Student: What is the target?

Tutor: It is bS6, a protein of the small ribosomal subunit, from Verrucomicrobiota. The site is a helix and the neighbouring edge of a β-sheet.

Student: The target sequence is: MKRYEGLFILNGSITKEDTIKEVIEKITQEIIAVGGRVETIQKMDKRPFARVANKKHTSGYYVNFVFECQPTVLANLRNKFAFDEQIFRIIFTCASKKSLAVANEEKQKQ

The starting nanobody, numbered sequentially along its chain, is: DVQLQESGGGLVQAGGSLRLSCAASGSISDFYSIGWWRQAPGKEREFVARINYRGTKNLADSVKGRFTISIDSAENTLALQMNRLKPEDTAVYYCFALEYRSYWGQGTQVTVSS

Modelled complex:
Amino acid sequence: MKRYEGLFILNGSITKEDTIKEVIEKITQEIIAVGGRVETIQKMDKRPFARVANKKHTSGYYVNFVFECQPTVLANLRNKFAFDEQIFRIIFTCASKKSLAVANEEKQKQ
Amino acid sequence: DVQLQESGGGLVQAGGSLRLSCAASGSISDFYSIGWWRQAPGKEREFVARINYRGTKNLADSVKGRFTISIDSAENTLALQMNRLKPEDTAVYYCFALEYRSYWGQGTQVTVSS
């Protein structure tokens, strides 16, 4: 099991909280389905895109997941969302031991 | 912070039943999901069952038809009814809640003797 961060950039037309919750549940369900587990969910609200790169897409709703899974299933997880109309972009990065500084702050809340 | 307290673990013969309970300090209705994971000796923690914020239940294939998960809203508790227990169900069972982060109980031992 390794820790990952997944930044899910939702379609900018998604503004209703119930729809955001449905997308969060869908992502959670797929993580569990590949044998992973969710550690944190951060709703980062609607954000402007970088203005040079996205003149036609001026904003999107951002949700960051910290989760654990086997490295071998990460591609399968990405493919589950490849044609999802609600998810505009996904960025997966490895959560290192240096990222544990943020995780340690969350452990202190336990 | 959410505190989770499990109870109901113990020793039972194969074919028997146990009911696990989990008391939560926060309102269960505030979680994206709440459920149970288990860890057998020498194995990784594995998913057992959960209820999401809409009340939809999700159970691992290995326990479908034998385990039932439920919420008692009045008592603010989560329950896992375990029927037709097998020695393979022997594990520490953890209550788990997902809000904006995960919360875990300390676990309760379930031992199924043949």

How are substitutions judged?

Tutor: Every structure and outcome is computed, with a model's rating of the interface standing in for measurement. Each mutant is made from the baseline, the best design so far, and compared with it.

Student: Take Y32I, in CDR1. The binder's Tyr32 rests against target Lys21, Ile24 and Ile41.

Tutor: It is far inferior by the score, and no reliable pose emerges. This arrangement may depend on the ring reaching both helix and strand.

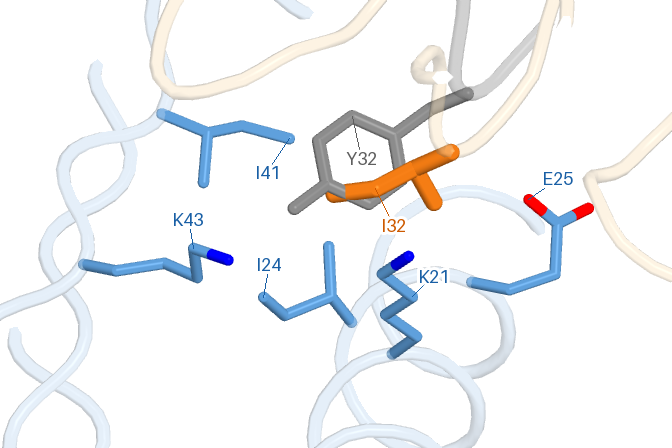
Y32I near target Lys21, Ile24 and Ile41, with the old side chain gray, the new one orange and target residues blue. Throughout, dashed lines are the polar contacts of just the one model drawn; the text counts only contacts that most of the models share.

Student: What about N58R+Y100N+S102V? In CDR2, Asn58 has no lasting contact. In CDR3, Tyr100 and Ser102 form backbone hydrogen bonds with target Ile41 and Glu39, respectively.

Tutor: This mutant outperforms in silico and becomes the baseline. The binder shifts: Arg58 hydrogen-bonds to target Gln29, Asn100 keeps the backbone bond, and Val102 lies against target Val38. Binder Ser33 now bonds to target Glu25, and framework Trp37 moves onto target Gln29 and Ile32. The new fit may suit the helix better, but no single substitution can be credited.

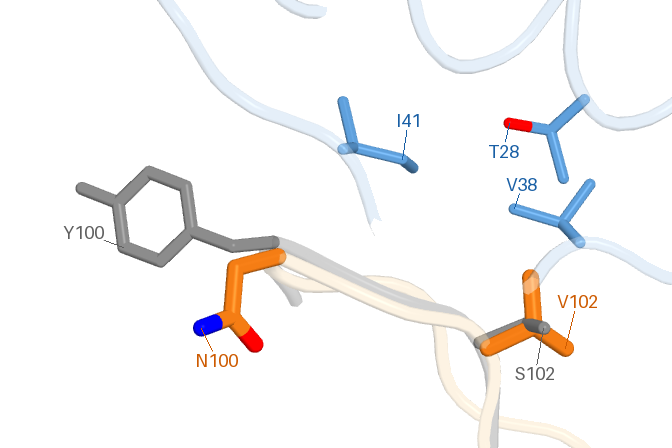
S102V and Y100N with target Thr28, Val38 and Ile41.

Student: And Y53R+L98D+R101K? Tyr53 in CDR2 touches target Asp18 and Lys21. In CDR3, Leu98 sits on target Glu25 and Thr28, while Arg101 grazes the strand.

Tutor: The combination is predicted to be severely damaging, leaving no dependable pose. Replacing leucine with a negative charge beside target Glu25 is a plausible cause, though it isn't isolated.

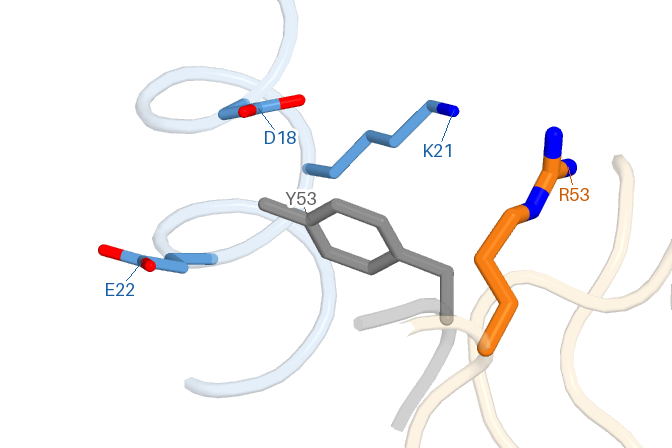
Y53R with target Asp18, Lys21 and Glu22.

Student: Consider Y32W+N100Y+V102S. Tyr32 now touches target Lys21 and Ile24 and hydrogen-bonds to Lys43; Asn100 and Val102 hold the strand.

Tutor: It underperforms badly in silico. Trp32 still meets target Lys21 and Ile24, but Ser102 returns to Glu39 and binder Trp37 leaves the helix. Restoring the original CDR3 residues seems to restore much of the original pose, though the bulkier Trp32 may contribute.

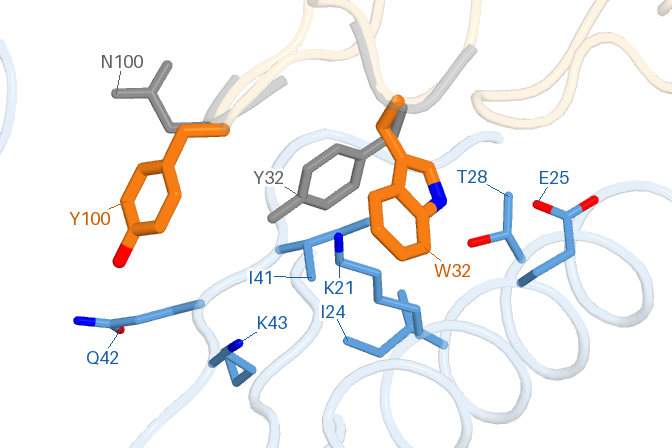
Y32W and N100Y with target Lys21, Ile24, Ile41 and Lys43.

Student: What does Y32I do on this baseline, where the tyrosine reaches target Lys21, Ile24 and Lys43?

Tutor: Here it is expected to give a stronger binder, and it is carried forward. Ile32 touches only target Lys21, while framework Glu44 gains contact with target Gly35. The shifted pose apparently no longer needs the ring, so a substitution's effect can reverse with its background.

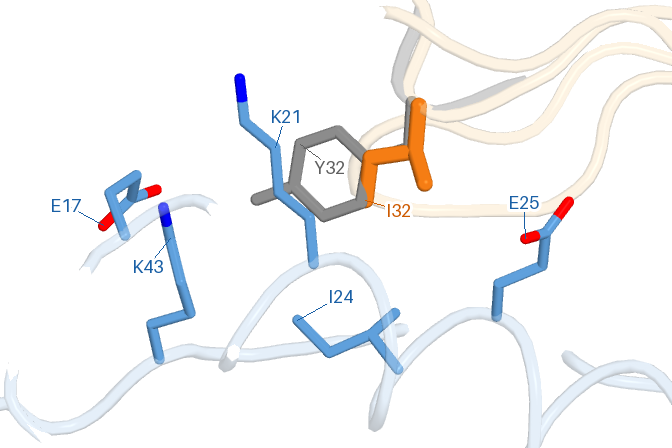
Y32I with target Lys21, Ile24 and Lys43.

Student: How about N100L+V102T? Asn100 has its backbone bond to target Ile41, and Val102 rests on Val38.

Tutor: The score drops steeply, and the model cannot settle on a pose. Threonine puts a hydroxyl into a nonpolar contact, which may be costly, but Leu100 could also be responsible.

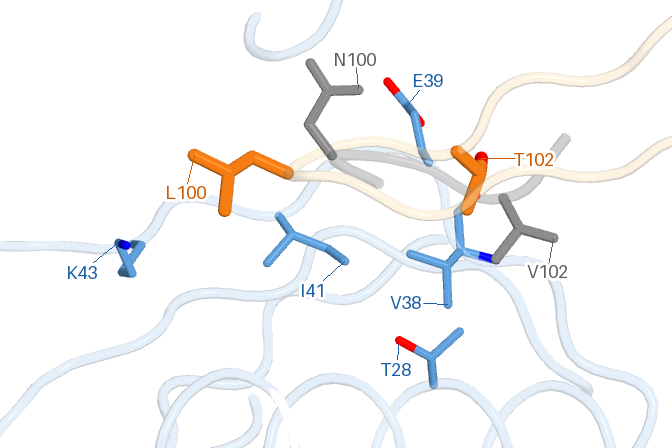
N100L and V102T with target Val38, Glu39 and Ile41.

Student: Then R50H+E99L? Arg50 in CDR2 forms a salt bridge with target Glu25; Glu99 in CDR3 only brushes Ile41.

Tutor: A weaker binder is expected. His50 hydrogen-bonds to target Glu25 and Gln29, Leu99 stays marginal, and binder Ser33 loses its bond. Mostly neutral histidine probably replaces the charge pair poorly, although Leu99 isn't tested separately.

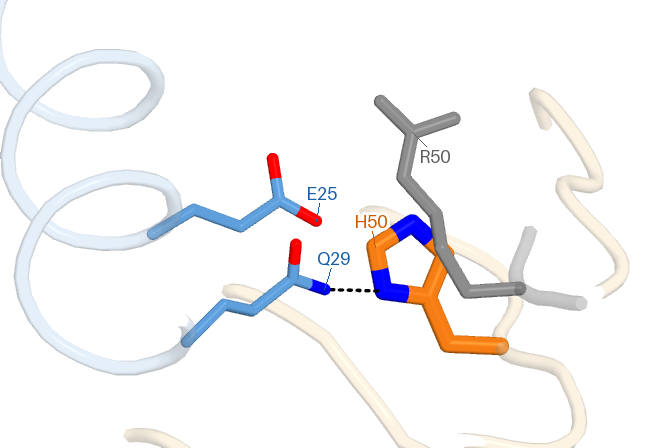
R50H with target Glu25 and Gln29.

Student: What of S33V, in CDR1? Ser33 hydrogen-bonds to target Glu25.

Tutor: This single substitution is predicted to be very damaging. Val33 touches the glutamate but cannot hydrogen-bond through its side chain. Binder Leu98 loses that glutamate too, and Arg58 loses target Gln29. A branched, nonpolar group probably disturbs this polar cluster.

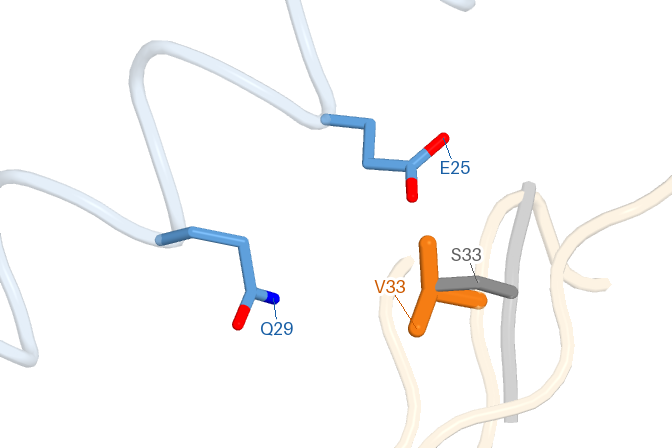
S33V with target Glu25 and Gln29.

Student: And Y53V? Tyr53 leans on target Asp18 and Lys21 and hydrogen-bonds to the Asp18 backbone.

Tutor: It is predicted to be tolerated, with no real gain, so the baseline stays. Val53 touches both residues without the hydrogen bond, and binder Arg54 loses its salt bridge to target Asp18. Neither the ring nor its hydroxyl appears essential.

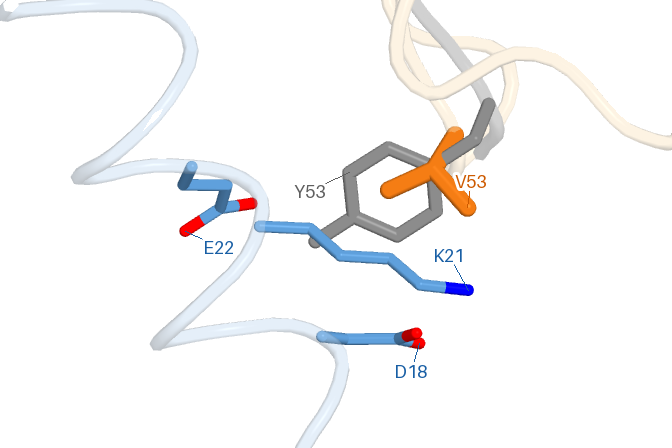
Y53V with target Asp18, Lys21 and Glu22.

Student: Now S33R+L98Y+R101W. Ser33 and Leu98 both meet target Glu25, Leu98 also meets Thr28, and Arg101 skims the strand.

Tutor: This mutant is greatly inferior by the score and has no trustworthy pose. All the new side chains are bulky, so crowding against the helix is plausible, but the cause can't be assigned.

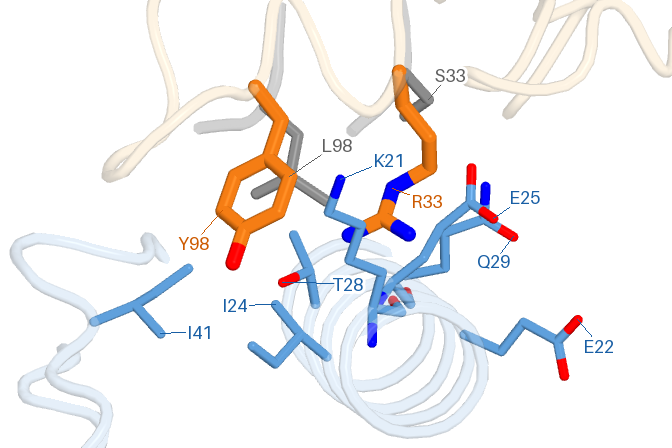
L98Y and S33R with target Glu25, Thr28 and Gln29.

Student: How does I32Q+R54H+N100E fare? Binder Ile32 touches target Lys21, Arg54 in CDR2 pairs with Asp18, and Asn100 bonds to Ile41.

Tutor: It underperforms in silico. Gln32 adds a hydrogen bond to the target Lys21 backbone, Glu100 keeps the strand bond, and His54 hydrogen-bonds to Asp18. Losing the salt bridge and binder Tyr53's hydrogen bond may matter, but Y53V loses both harmlessly, so the contacts don't settle it.

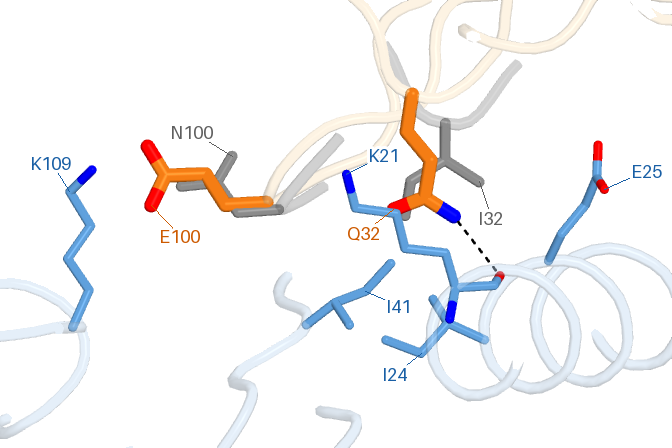
I32Q and N100E with target Lys21, Ile24 and Ile41.

Student: What about R50W+R58G+V102E? These residues contact target Glu25, Gln29 and Val38, respectively.

Tutor: It is expected to be a much weaker binder. The pose moves, with Trp50 on target Gln29 and Ile32, Gly58 out of contact, and binder Trp37 off the helix. Glu102 pairs with target Arg37 but sits near the like-charged Glu39. The new salt bridge probably cannot repay the lost helix contacts.

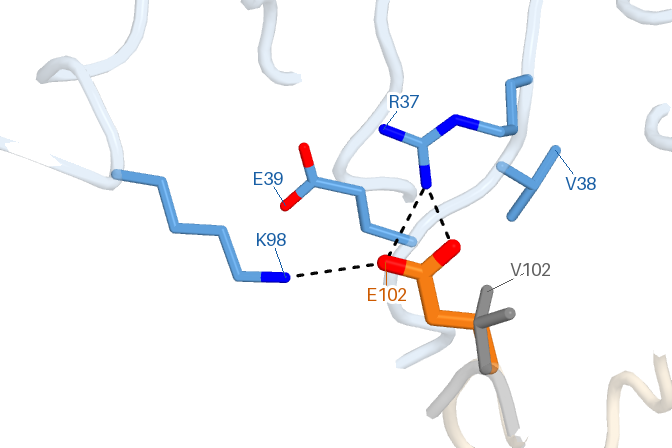
V102E with target Arg37, Val38 and Glu39.

Student: Take R101L alone. Arg101 only grazes target Glu39, Thr40 and Ile41.

Tutor: It is far inferior by the score. Leu101 still brushes target Glu39, and the contacts don't explain the drop. Perhaps a positive charge near that glutamate helps from a distance.

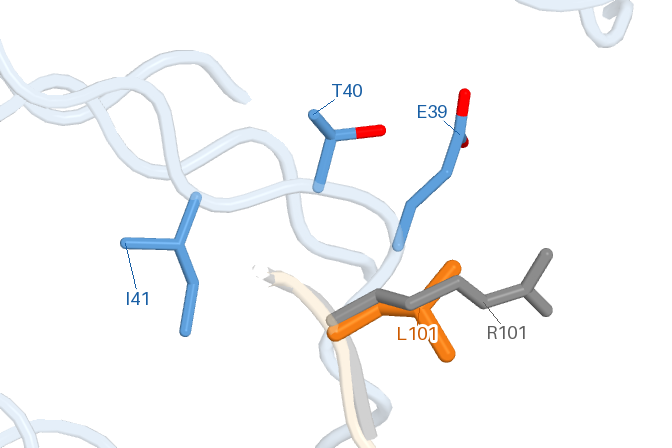
R101L with target Glu39, Thr40 and Ile41.

Student: And Y53D+R58Q? Tyr53 lies against target Asp18 and Lys21, and Arg58 hydrogen-bonds to Gln29.

Tutor: The pair is predicted to be advantageous and becomes the baseline. Asp53 forms a salt bridge with target Lys21, Gln58 keeps the Gln29 bond, and binder Arg54 now pairs with target Glu25. Better charge matching is a likely reason, though neither substitution is isolated. Ser33 loses its hydrogen bond, so valine's trouble there may have been more about shape.

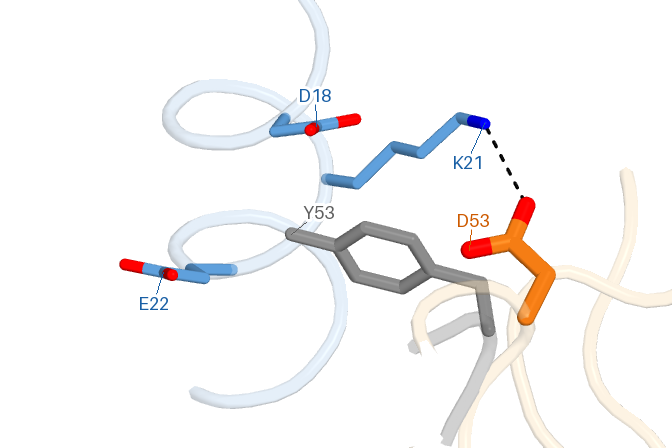
Y53D with target Asp18, Lys21 and Glu22.

Student: What happens with R101K? The arginine now has just a glancing contact with target Glu39.

Tutor: It performs about equally in silico, and the baseline is unchanged. Lys101 makes the same faint contact. Set beside the leucine result, this suggests that positive charge, or at least a long polar side chain, matters here.

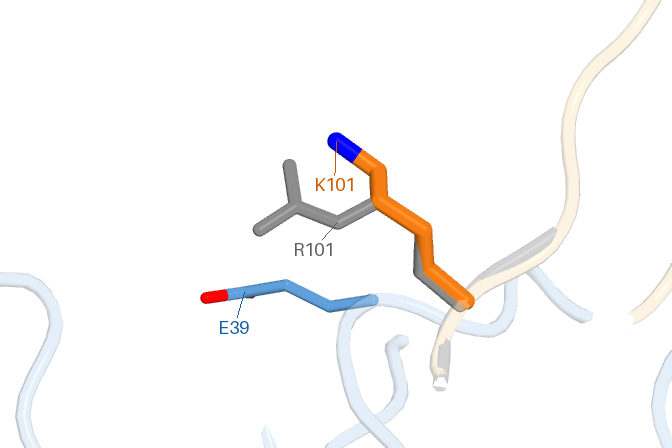
R101K with target Glu39.

Student: Consider L98I+V102K. Leu98 rests on target Glu25 and Thr28, and Val102 on Val38.

Tutor: Heavy damage is predicted, and no credible pose is found. Lysine may be too long and charged for the valine's nonpolar spot, or isoleucine's branching may fit poorly.

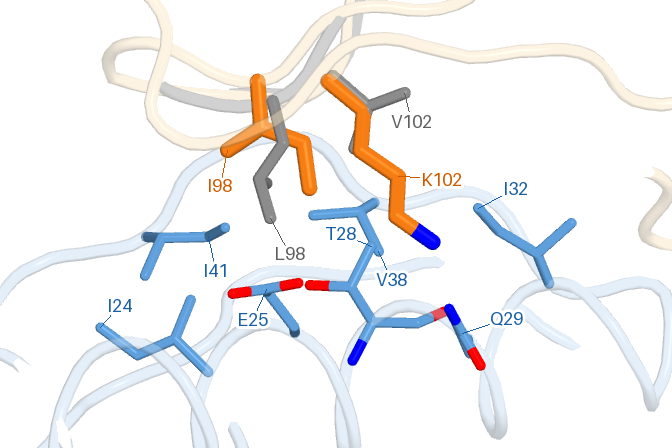
L98I and V102K with target Glu25, Thr28 and Val38.

Student: And L98I alone, replacing that same leucine on target Glu25 and Thr28?

Tutor: It is level by the score and isn't carried forward. Ile98 keeps target Thr28 but leaves Glu25, while binder Ile32 gains target Ile24. That points to Lys102, alone or in combination, as the preceding mutant's problem.

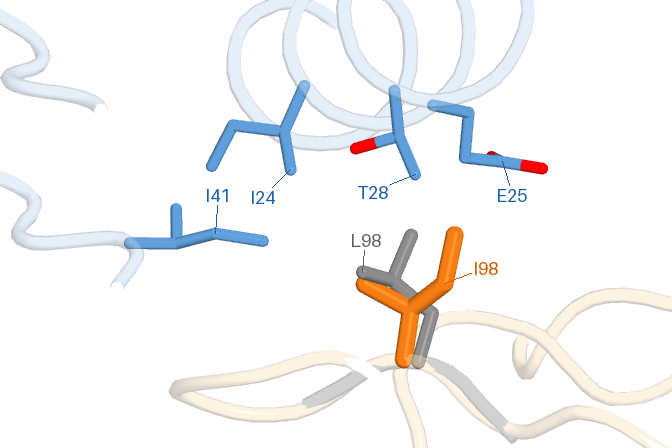
L98I with target Ile24, Glu25 and Thr28.

Student: What about Q58K+E99N+N100D? Gln58 hydrogen-bonds to target Gln29, Glu99 brushes Ile41, and Asn100 bonds to the Ile41 backbone.

Tutor: These are predicted to be tolerated without improving on the baseline. Lys58 only grazes target Gln29, Asn99 stays peripheral, and Asp100 keeps the backbone bond, which needs no particular side chain. Binder Arg54 trades target Glu25 for Asp18 and Glu22, perhaps offsetting the losses.

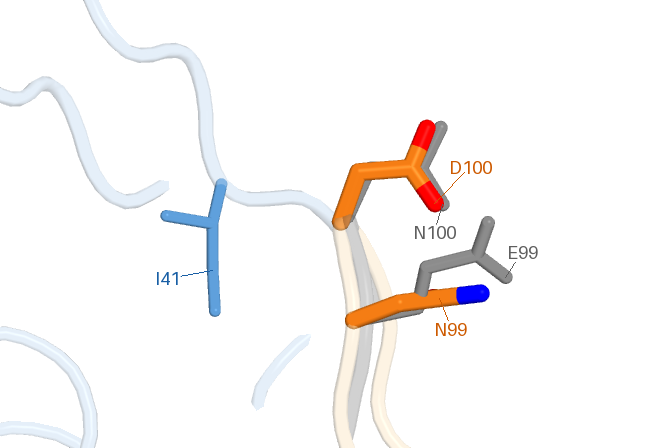
N100D and E99N with target Ile41.

Student: Which design is best overall?

Tutor: The one carrying Y32I+Y53D+N58Q+Y100N+S102V. It is far superior to the start by the score, with a confidently predicted interface.

Its sequence is: DVQLQESGGGLVQAGGSLRLSCAASGSISDFISIGWWRQAPGKEREFVARINDRGTKQLADSVKGRFTISIDSAENTLALQMNRLKPEDTAVYYCFALENRVYWGQGTQVTVSS

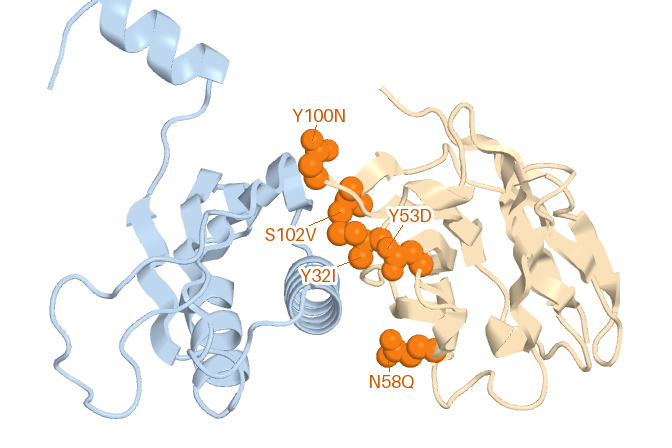
The whole final complex, with the target pale blue, the binder pale orange and side chains that differ from the start as orange spheres.

Student: So what does this target want from a binder?

Tutor: Along the helix, the predictions favor complementary charges: binder Arg50 and Arg54 for target Glu25, and Asp53 for target Lys21. A hydrogen-bond donor at binder position 58 suits target Gln29, though it seems dispensable.

They also favor nonpolar packing. Binder Ile32 suits target Lys21 once the pose has shifted, and leucine or isoleucine at 98 covers target Thr28. Framework Trp37, Phe47 and Trp104 lie over the helix around target Gln29 and Ile32, though none is varied.

At the strand, the favored arrangement has binder Val102 on target Val38, a backbone bond from position 100 to target Ile41, with asparagine or aspartate there, and arginine or lysine at 101.

On the binder, the predictions argue against enlarging Ser33 or putting leucine at 101. From combined substitutions, and so less certainly, they also discourage removing the charge at 50, putting aspartate or tyrosine at 98, and placing polar or charged side chains at 102.